The starting design is a nanobody that sets all three CDR loops against a largely helical face of its target, a Toprim domain-containing protein from Desulfitibacter. Every structure and binding outcome described here comes from computation, not experiment.

Target sequence: MKKILVAVDGSDAAQKAAERALELAKALSAKITVISVAVPAPAPIHWSGTHFYYDELLERQKKQAKDLLESYKSFYEKENIQIEMIAKEGDPAEEICQAANSGDYYMVIMGSKGLTGIKRALIGSVANYVVQSCKSPVLVVK

Starting nanobody: DVQLVESGGGLVQPGGSLRLSCAASESIDRVIRLAWYRQGPGEQRELVAVILLGGATNYADSVKGRFTISRDNAKNMVYLLMSNLRPEDTAVYYCNRRSAGPWGQGTQVTVSS

This is the structural model for those sequences.
């Protein structure tokens, strides 16, 4: 059974990518692995009482990442697609490529821009890096 | 193709509250992302709030802490609860699943003393 890796971040581009991946998964009888990469908030340089707020911030980020993945899981399960989820923390470009290269994926699907993409660029920096660095075929959905 | 119809706008005083509604023509159980946008007089349309199927939300900095987006998938409704309204919130508000058209007629919110 073919596997498709779909990178998501809750953006409109990620929604388009997830929808296109559904079409391909149905056509190929493939299963989907959804990957989300959270960029950790930087720790305060000085810990003069700010560590309590930092711990709360980290807990909120974990919940947001979980809710994000559950949204895509719910979408694919309603379409009877076999789904796996990968949650990572770190640099999105590096983590997506590492996941793609360590698995046996037929292809990687992602949006052209994320939440913070370059406004007038055709392709965001994460997608550009993944296209150049991943060994699997990459489909960038615009 | 899901059609979305906005309602609930009106004239309100600064500091006031309104709840906008967005009724979908079809089930939203399989719609990953729904959002509210707004367009002020002579301004470009801007993103206000996003809600995902699993409940994750995101807000424009200008409305954080004052606006709450929610969705009721059983009723095919999306809501925007607006509190502590300011004159700068005056705009036509739109509900959409995309960041580009087609756009509905929207609902006018006017905040004036």
């Amino acid at each position: 059974m073919k596997k498709i890796l779909v990178a998501v971040d809750g953006s409109d581009a990620a929604q388009k990518a997830a929808e296109r991946a559904l079409e391909l998964a149905k056509a190929l009888s493939a299963k989907i692995t959804v990957i989300s990469v959270a960029v950790p908030a930087p720790a305060p340089i000085h810990w003069s009482g700010t560590h309590f707020y930092y711990d709360e911030l980290l807990e909120r980020q974990k919940k947001q990442a979980k809710d994000l993945l559950e949204s895509y899981k719910s979408f694919y399960e309603k379409e009877n697609i076999q789904i796996e989820m990968i949650a990572k923390e770190g640099d999105p470009a590096e983590e997506i490529c590492q996941a793609a290269n360590s698995g046996d994926y037929y292809m990687v699907i992602m949006g052209s821009k994320g939440l913070t993409g370059i406004k007038r660029a055709l392709i965001g920096s994460v997608a550009n890096y993944v296209v150049q660095s991943c060994k699997s075929p990459v489909l960038v959905v615009k | 193709d899901v059609q979305l119809v906005e309602s609930g706008g009106g004239l309100v005083q600064p500091g006031g509250s309104l709840r906008l509604s967005c009724a979908a023509s079809e089930s939203i159980d399989r719609v990953i992302r729904l959002a509210w946008y707004r367009q002020g007089p002579g301004e470009q349309r801007e993103l206000v709030a996003v809600i995902l199927l699993g409940g994750a939300t995101n807000y424009a900095d200008s409305v954080k802490g004052r606006f709450t987006i929610s969705r009721d998938n059983a009723k095919n409704m999306v809501y925007l609860l607006m509190s502590n309204l300011r004159p700068e919130d005056t705009a036509v508000y739109y509900c959409n699943r995309r960041s580009a058209g087609p756009w509905g007629q929207g609902t006018q919110v006017t905040v004036s003393s």

Numbering runs sequentially along each chain, without an antibody scheme. In CDR1, R30 pairs with target E79, I32 lies against target Q15, Y72 and F75, and R33 rests on target S11 and D12. CDR2 follows the target from D67 to F75. In CDR3, R97 and R98 form salt bridges with target E19, and S99 hydrogen-bonds to target D12. Each step makes substitutions in the nanobody and is compared with the incumbent, the best design so far.

The first step, R98G, removes one of the arginines paired with target E19. The variant is predicted to bind more tightly and becomes the incumbent. G98 only grazes target D12, but the pose shifts: the backbones of R30 and I32 gain hydrogen bonds to target Q15, while those of R33 and G54 lose their bonds to the target. Shedding a long side chain may let the nanobody settle in a way that outweighs the salt bridge.

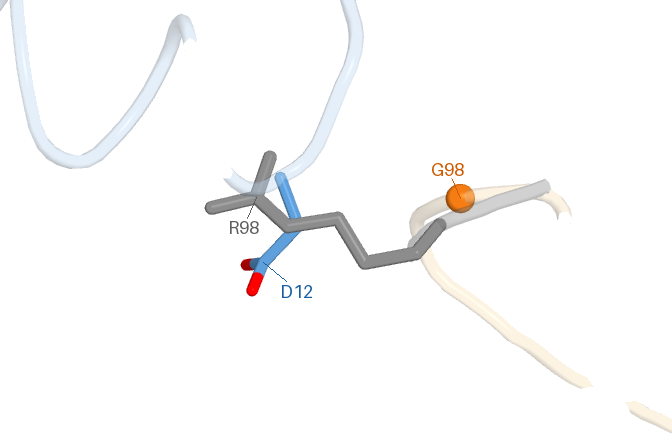
R98G near target D12, with the old binder laid onto the new pose, the old side chain gray, the new one orange and target residues blue. Each close-up shows one of several predicted models, with close polar atoms joined by dashes; the discussion ignores those that don't recur across predictions.

G101V adds a side chain at a CDR3 position with no steady target contact. It is predicted to be neutral and is not kept. The valine reaches target D12, but a hydrocarbon probably gains little against a carboxylate.

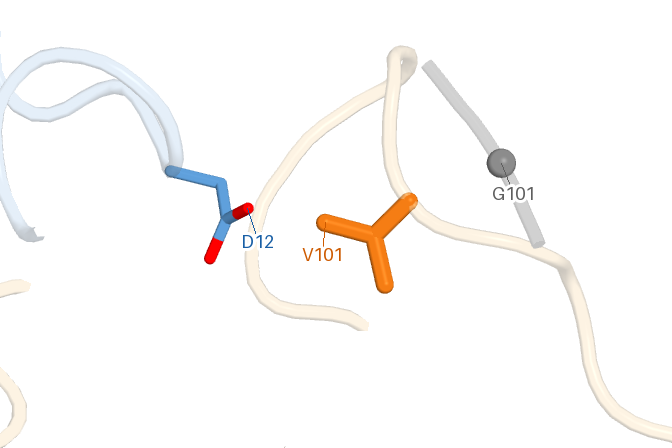
G101V with target D12.

I32L rearranges the side chain that sits among target Q15, S71, Y72 and F75. Predicted affinity is lower. Leucine still touches three of them but loses S71, and in the shifted pose neither it nor R30 keeps its backbone bond to Q15. The site seems to read shape as well as hydrophobicity.

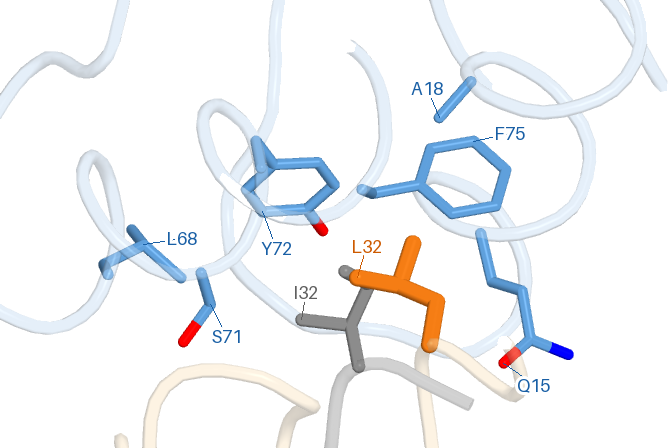
I32L among target Q15, L68, S71, Y72 and F75.

R30V/I32A shrinks that same isoleucine along with the arginine that lies on target F75 and pairs with target E79. The model finds binding far less likely and cannot place the nanobody reliably. Both a charge pair and nonpolar bulk are gone, so the blame cannot be divided.

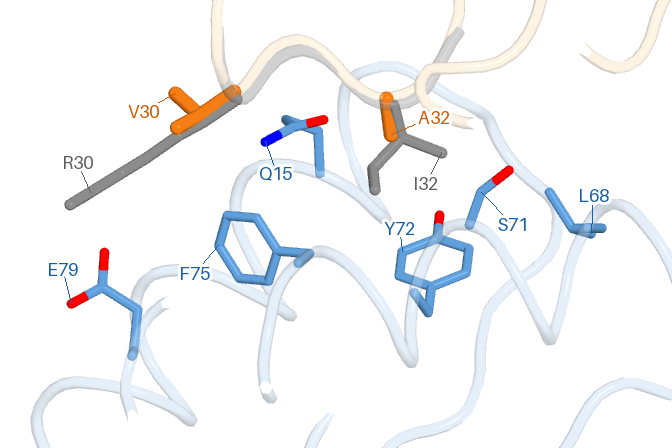
R30V/I32A laid onto the earlier pose, near target Q15, Y72, F75 and E79.

Y59F takes the hydroxyl from a CDR2 tyrosine that has no lasting contact with the target. Predicted affinity is essentially unchanged, and the incumbent stays. Phenylalanine makes no steady contact either, so the hydroxyl appears irrelevant to this interface.

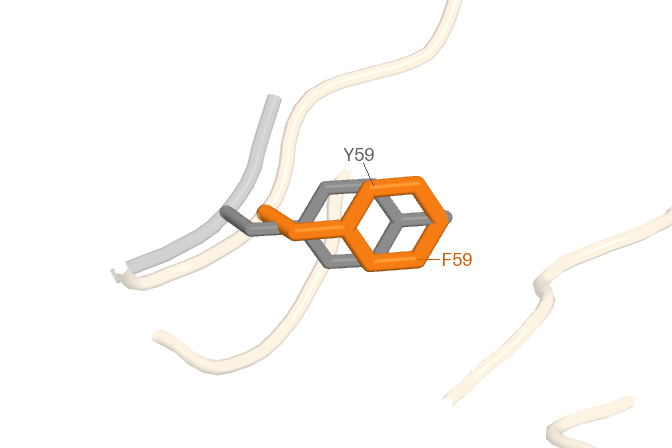
Y59F, with no target residue close enough to draw.

I32T/S99T puts threonine both in the site beside target Y72 and F75 and in place of the serine that now hydrogen-bonds to the backbone of target L115. The modelled interface deteriorates sharply, leaving no dependable pose. A hydroxyl may be unwelcome among the aromatic rings, but this pair alone cannot show which substitution is responsible.

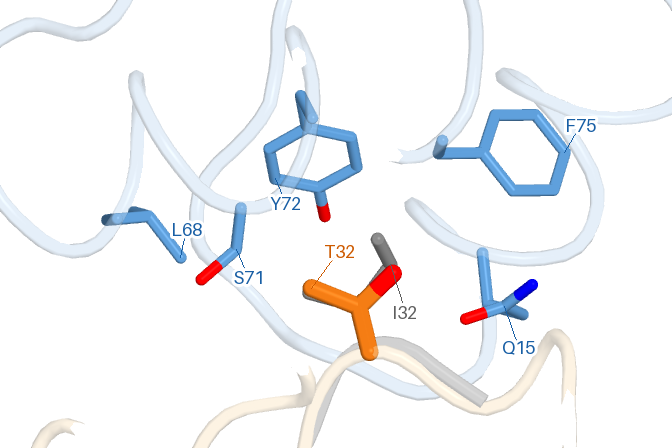
I32T laid onto the earlier pose, among target Q15, L68, S71, Y72 and F75.

A56D replaces a CDR2 methyl group that rests on target D67. This is predicted to be strongly deleterious, and no convincing complex emerges. The likely cause is repulsion between two carboxylates forced close together.

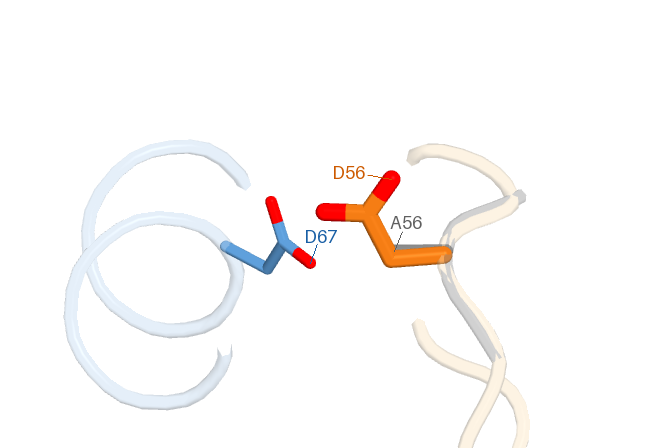
A56D laid onto the earlier pose, beside target D67.

R30S changes the arginine on target F75 and E79, this time by itself. The variant is predicted to bind far more weakly, with no well-defined placement. Serine can supply neither the long aliphatic stem that covers the ring nor the charge that meets the glutamate, which suggests that R30 is an anchor.

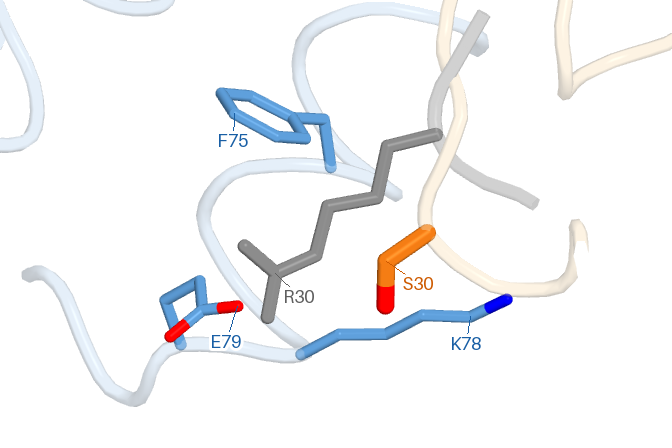
R30S with target F75, K78 and E79.

S99T, now alone, adds a methyl to the serine bonded to the backbone of target L115. Predicted affinity falls steeply and the pose becomes uncertain. Branching at the beta carbon may crowd the target loop or misdirect the hydroxyl. Since this suffices for a large loss, the earlier I32T/S99T result says little about I32T.

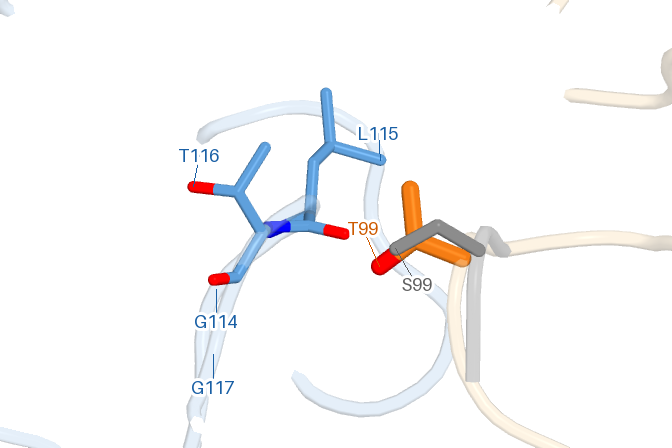
S99T laid onto the earlier pose, beside target G114, L115, T116 and G117.

R33G strips away a CDR1 side chain lying against target G10 and L115. By the model, the nanobody is much less likely to bind, and it finds no settled position. The arginine makes no salt bridge here, so its value may lie in filling space against the target's loops; glycine could also loosen CDR1.

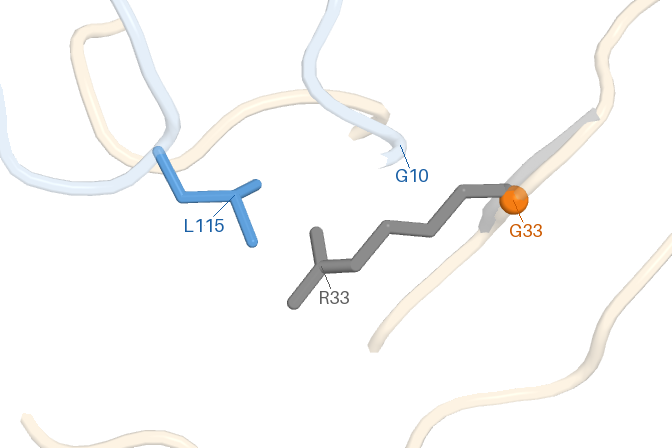
R33G laid onto the earlier pose, near target G10 and L115.

L53H swaps a leucine whose side chain leans on target F75 and whose backbone bonds to target S71. The substitution is predicted to be highly deleterious, and the model offers no trustworthy pose. A flat, polar imidazole is probably a poor replacement for aliphatic cover over the phenyl ring.

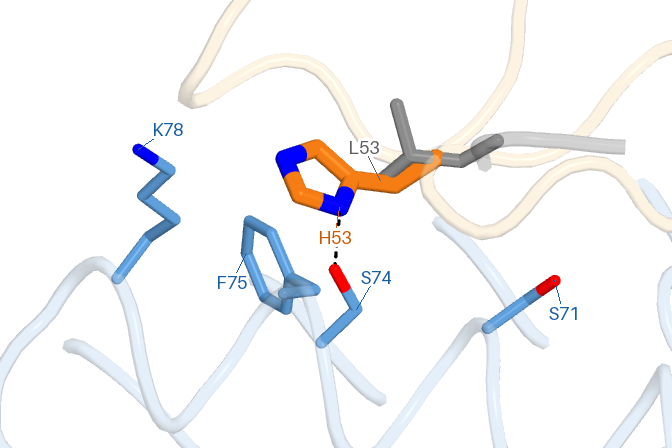
L53H with target S71, S74, F75 and K78.

G54T gives a side chain to the neighbouring glycine, which has had no steady contact since the pose shifted. The modelled interface improves, and this variant takes over as incumbent. T54 nestles against target E70 and S71 and hydrogen-bonds to S71 through both backbone and side chain. That close polar fit plausibly outweighs the loss of I32 packing on target Q15 and the approach of R30 to the like-charged target K26.

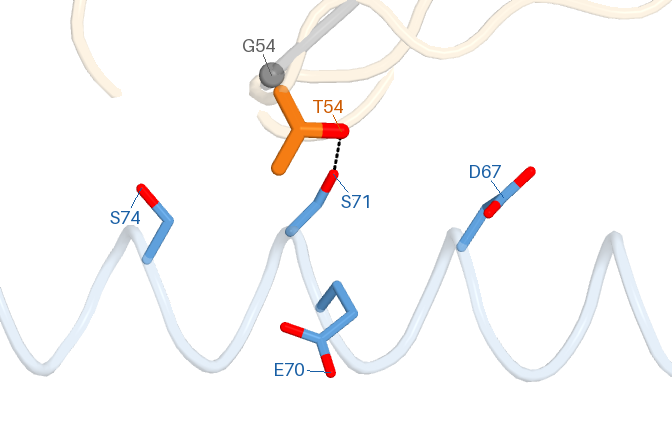
G54T with target D67, E70, S71 and S74.

T54D exchanges the new threonine, on target E70 and S71, for an acid. Predicted binding is much weaker. Aspartate retains the hydrogen bonds to S71 but no longer touches E70. Those bonds apparently cannot pay for a negative charge near target D67 and E70.

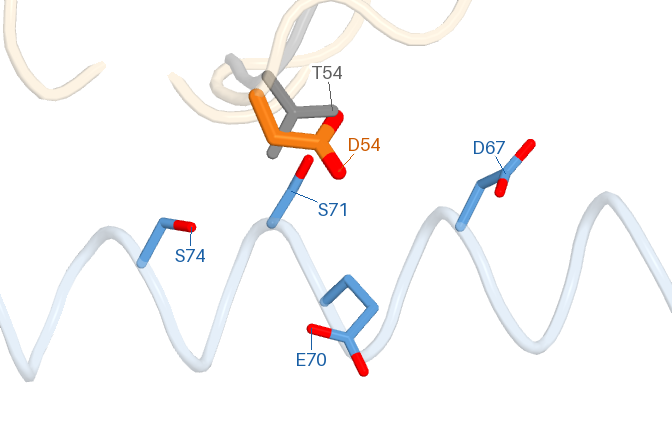
T54D with target D67, E70, S71 and S74.

G98S places a small side chain where glycine skims target D12. The variant is predicted to bind more weakly. Serine only brushes target S11, D12 and L115, and these contacts do not explain the loss. Perhaps the loop needs glycine's backbone freedom or lack of bulk.

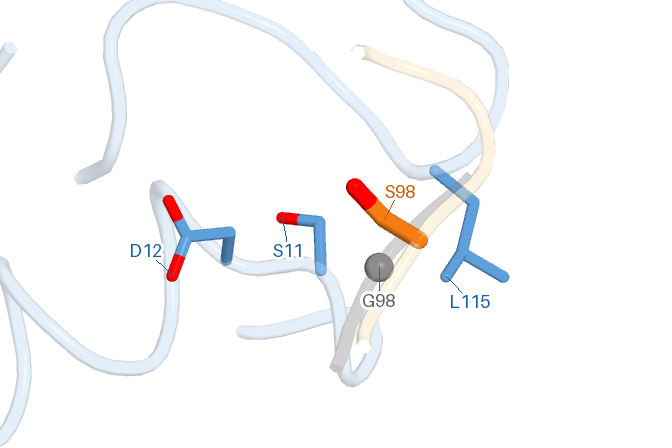
G98S with target S11, D12 and L115.

L52E/N58Q alters a leucine on target D67 and L68 and an asparagine on target Q64. Predicted affinity is far lower. E52 gains a hydrogen bond to target S71 and Q58 gains one to Q64, but T54 loses its bonds to S71 and R30 its backbone bond to target Q15. Another acid beside D67 is the natural suspect, though neither substitution is tested alone.

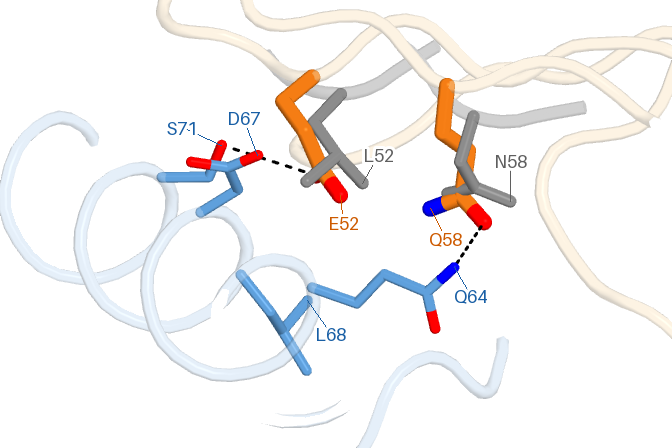
L52E/N58Q with target Q64, D67, L68 and S71.

S99N/G101V changes the serine bonded to the backbone of target L115, together with the glycine that lacks a steady contact. The pair is predicted to be beneficial, and both are carried forward. N99 keeps the hydrogen bond and also packs against L115, while V101 barely reaches target K119. Nearby, G98 forms a backbone-to-backbone hydrogen bond with target D12, and A100 settles on that residue. Asparagine, unbranched at the beta carbon, may fit where threonine does not. G101V was neutral on an earlier incumbent, which hints at N99 as the driver without isolating it.

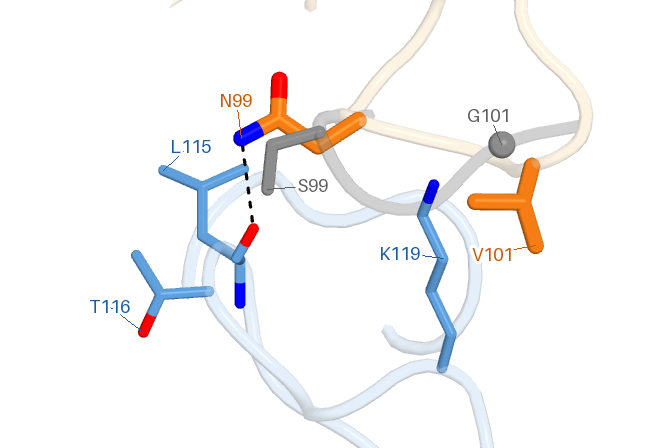
S99N/G101V with target L115, T116 and K119.

V31H enlarges a CDR1 residue in only glancing contact with target Q15. Predicted affinity holds about level, so the incumbent remains. Histidine is just as marginal there, although R97 now leans on Q15. This position probably points too far from the target to matter much.

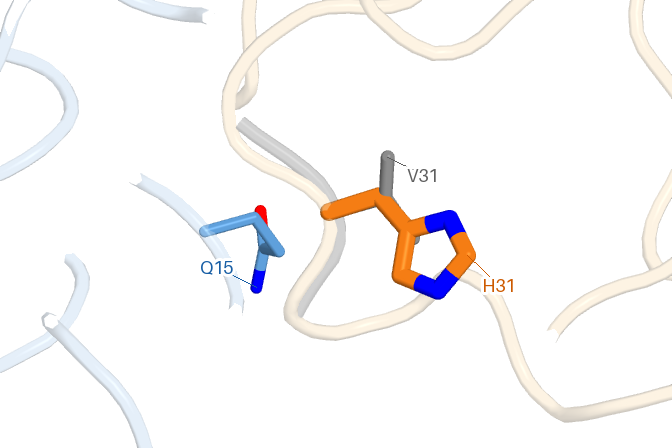
V31H with target Q15.

G98L puts a bulky side chain on the glycine whose backbone now bonds to target D12. The model rates binding far less likely and yields no reliable pose. Arginine, serine and leucine all fare worse than glycine here, consistent with a backbone that must approach the target closely.

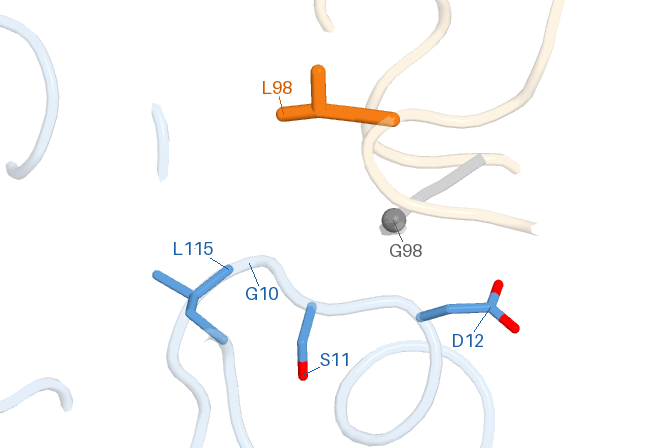
G98L laid onto the earlier pose, near target G10, S11, D12 and L115.

The best design overall carries G54T/R98G/S99N/G101V. It is predicted to bind far more tightly than the start, and its interface is modelled with confidence.

Final nanobody: DVQLVESGGGLVQPGGSLRLSCAASESIDRVIRLAWYRQGPGEQRELVAVILLTGATNYADSVKGRFTISRDNAKNMVYLLMSNLRPEDTAVYYCNRGNAVPWGQGTQVTVSS

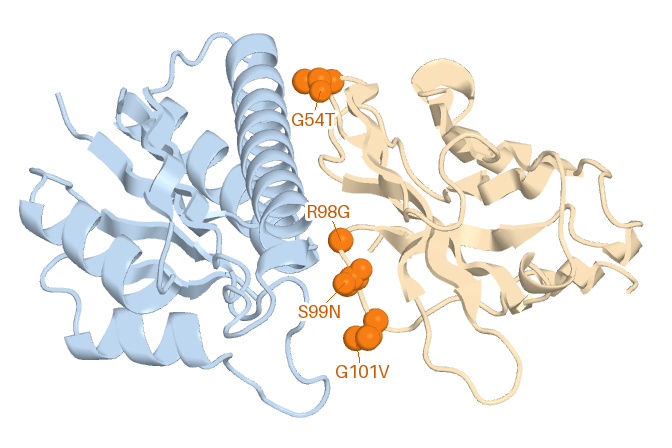
The whole final complex, with the target pale blue, the nanobody pale orange and side chains that differ from the start as orange spheres.

The predictions favor a binder that covers the target's aromatic patch at Y72 and F75 with well-fitted aliphatic groups, here I32 and L53, and reaches across F75 to target E79 with a long cation, R30. Target Q15 takes hydrogen bonds from the CDR1 backbone, and target S71 suits a small, neutral hydrogen-bonding residue such as T54. At the target's G10 and L115 loops, the model prefers the bulk of R33 and serine or asparagine at position 99, with glycine at 98 letting the backbone meet target D12. Binder positions 31, 59 and 101 tolerate the substitutions tried.

The predictions argue against acids in CDR2 facing target D67 and E70, against trimming R30 or R33, and against histidine at 53, threonine at 99 or a side chain at 98. On this surface, extra hydrogen bonds are not expected to rescue a residue of unsuitable charge or shape.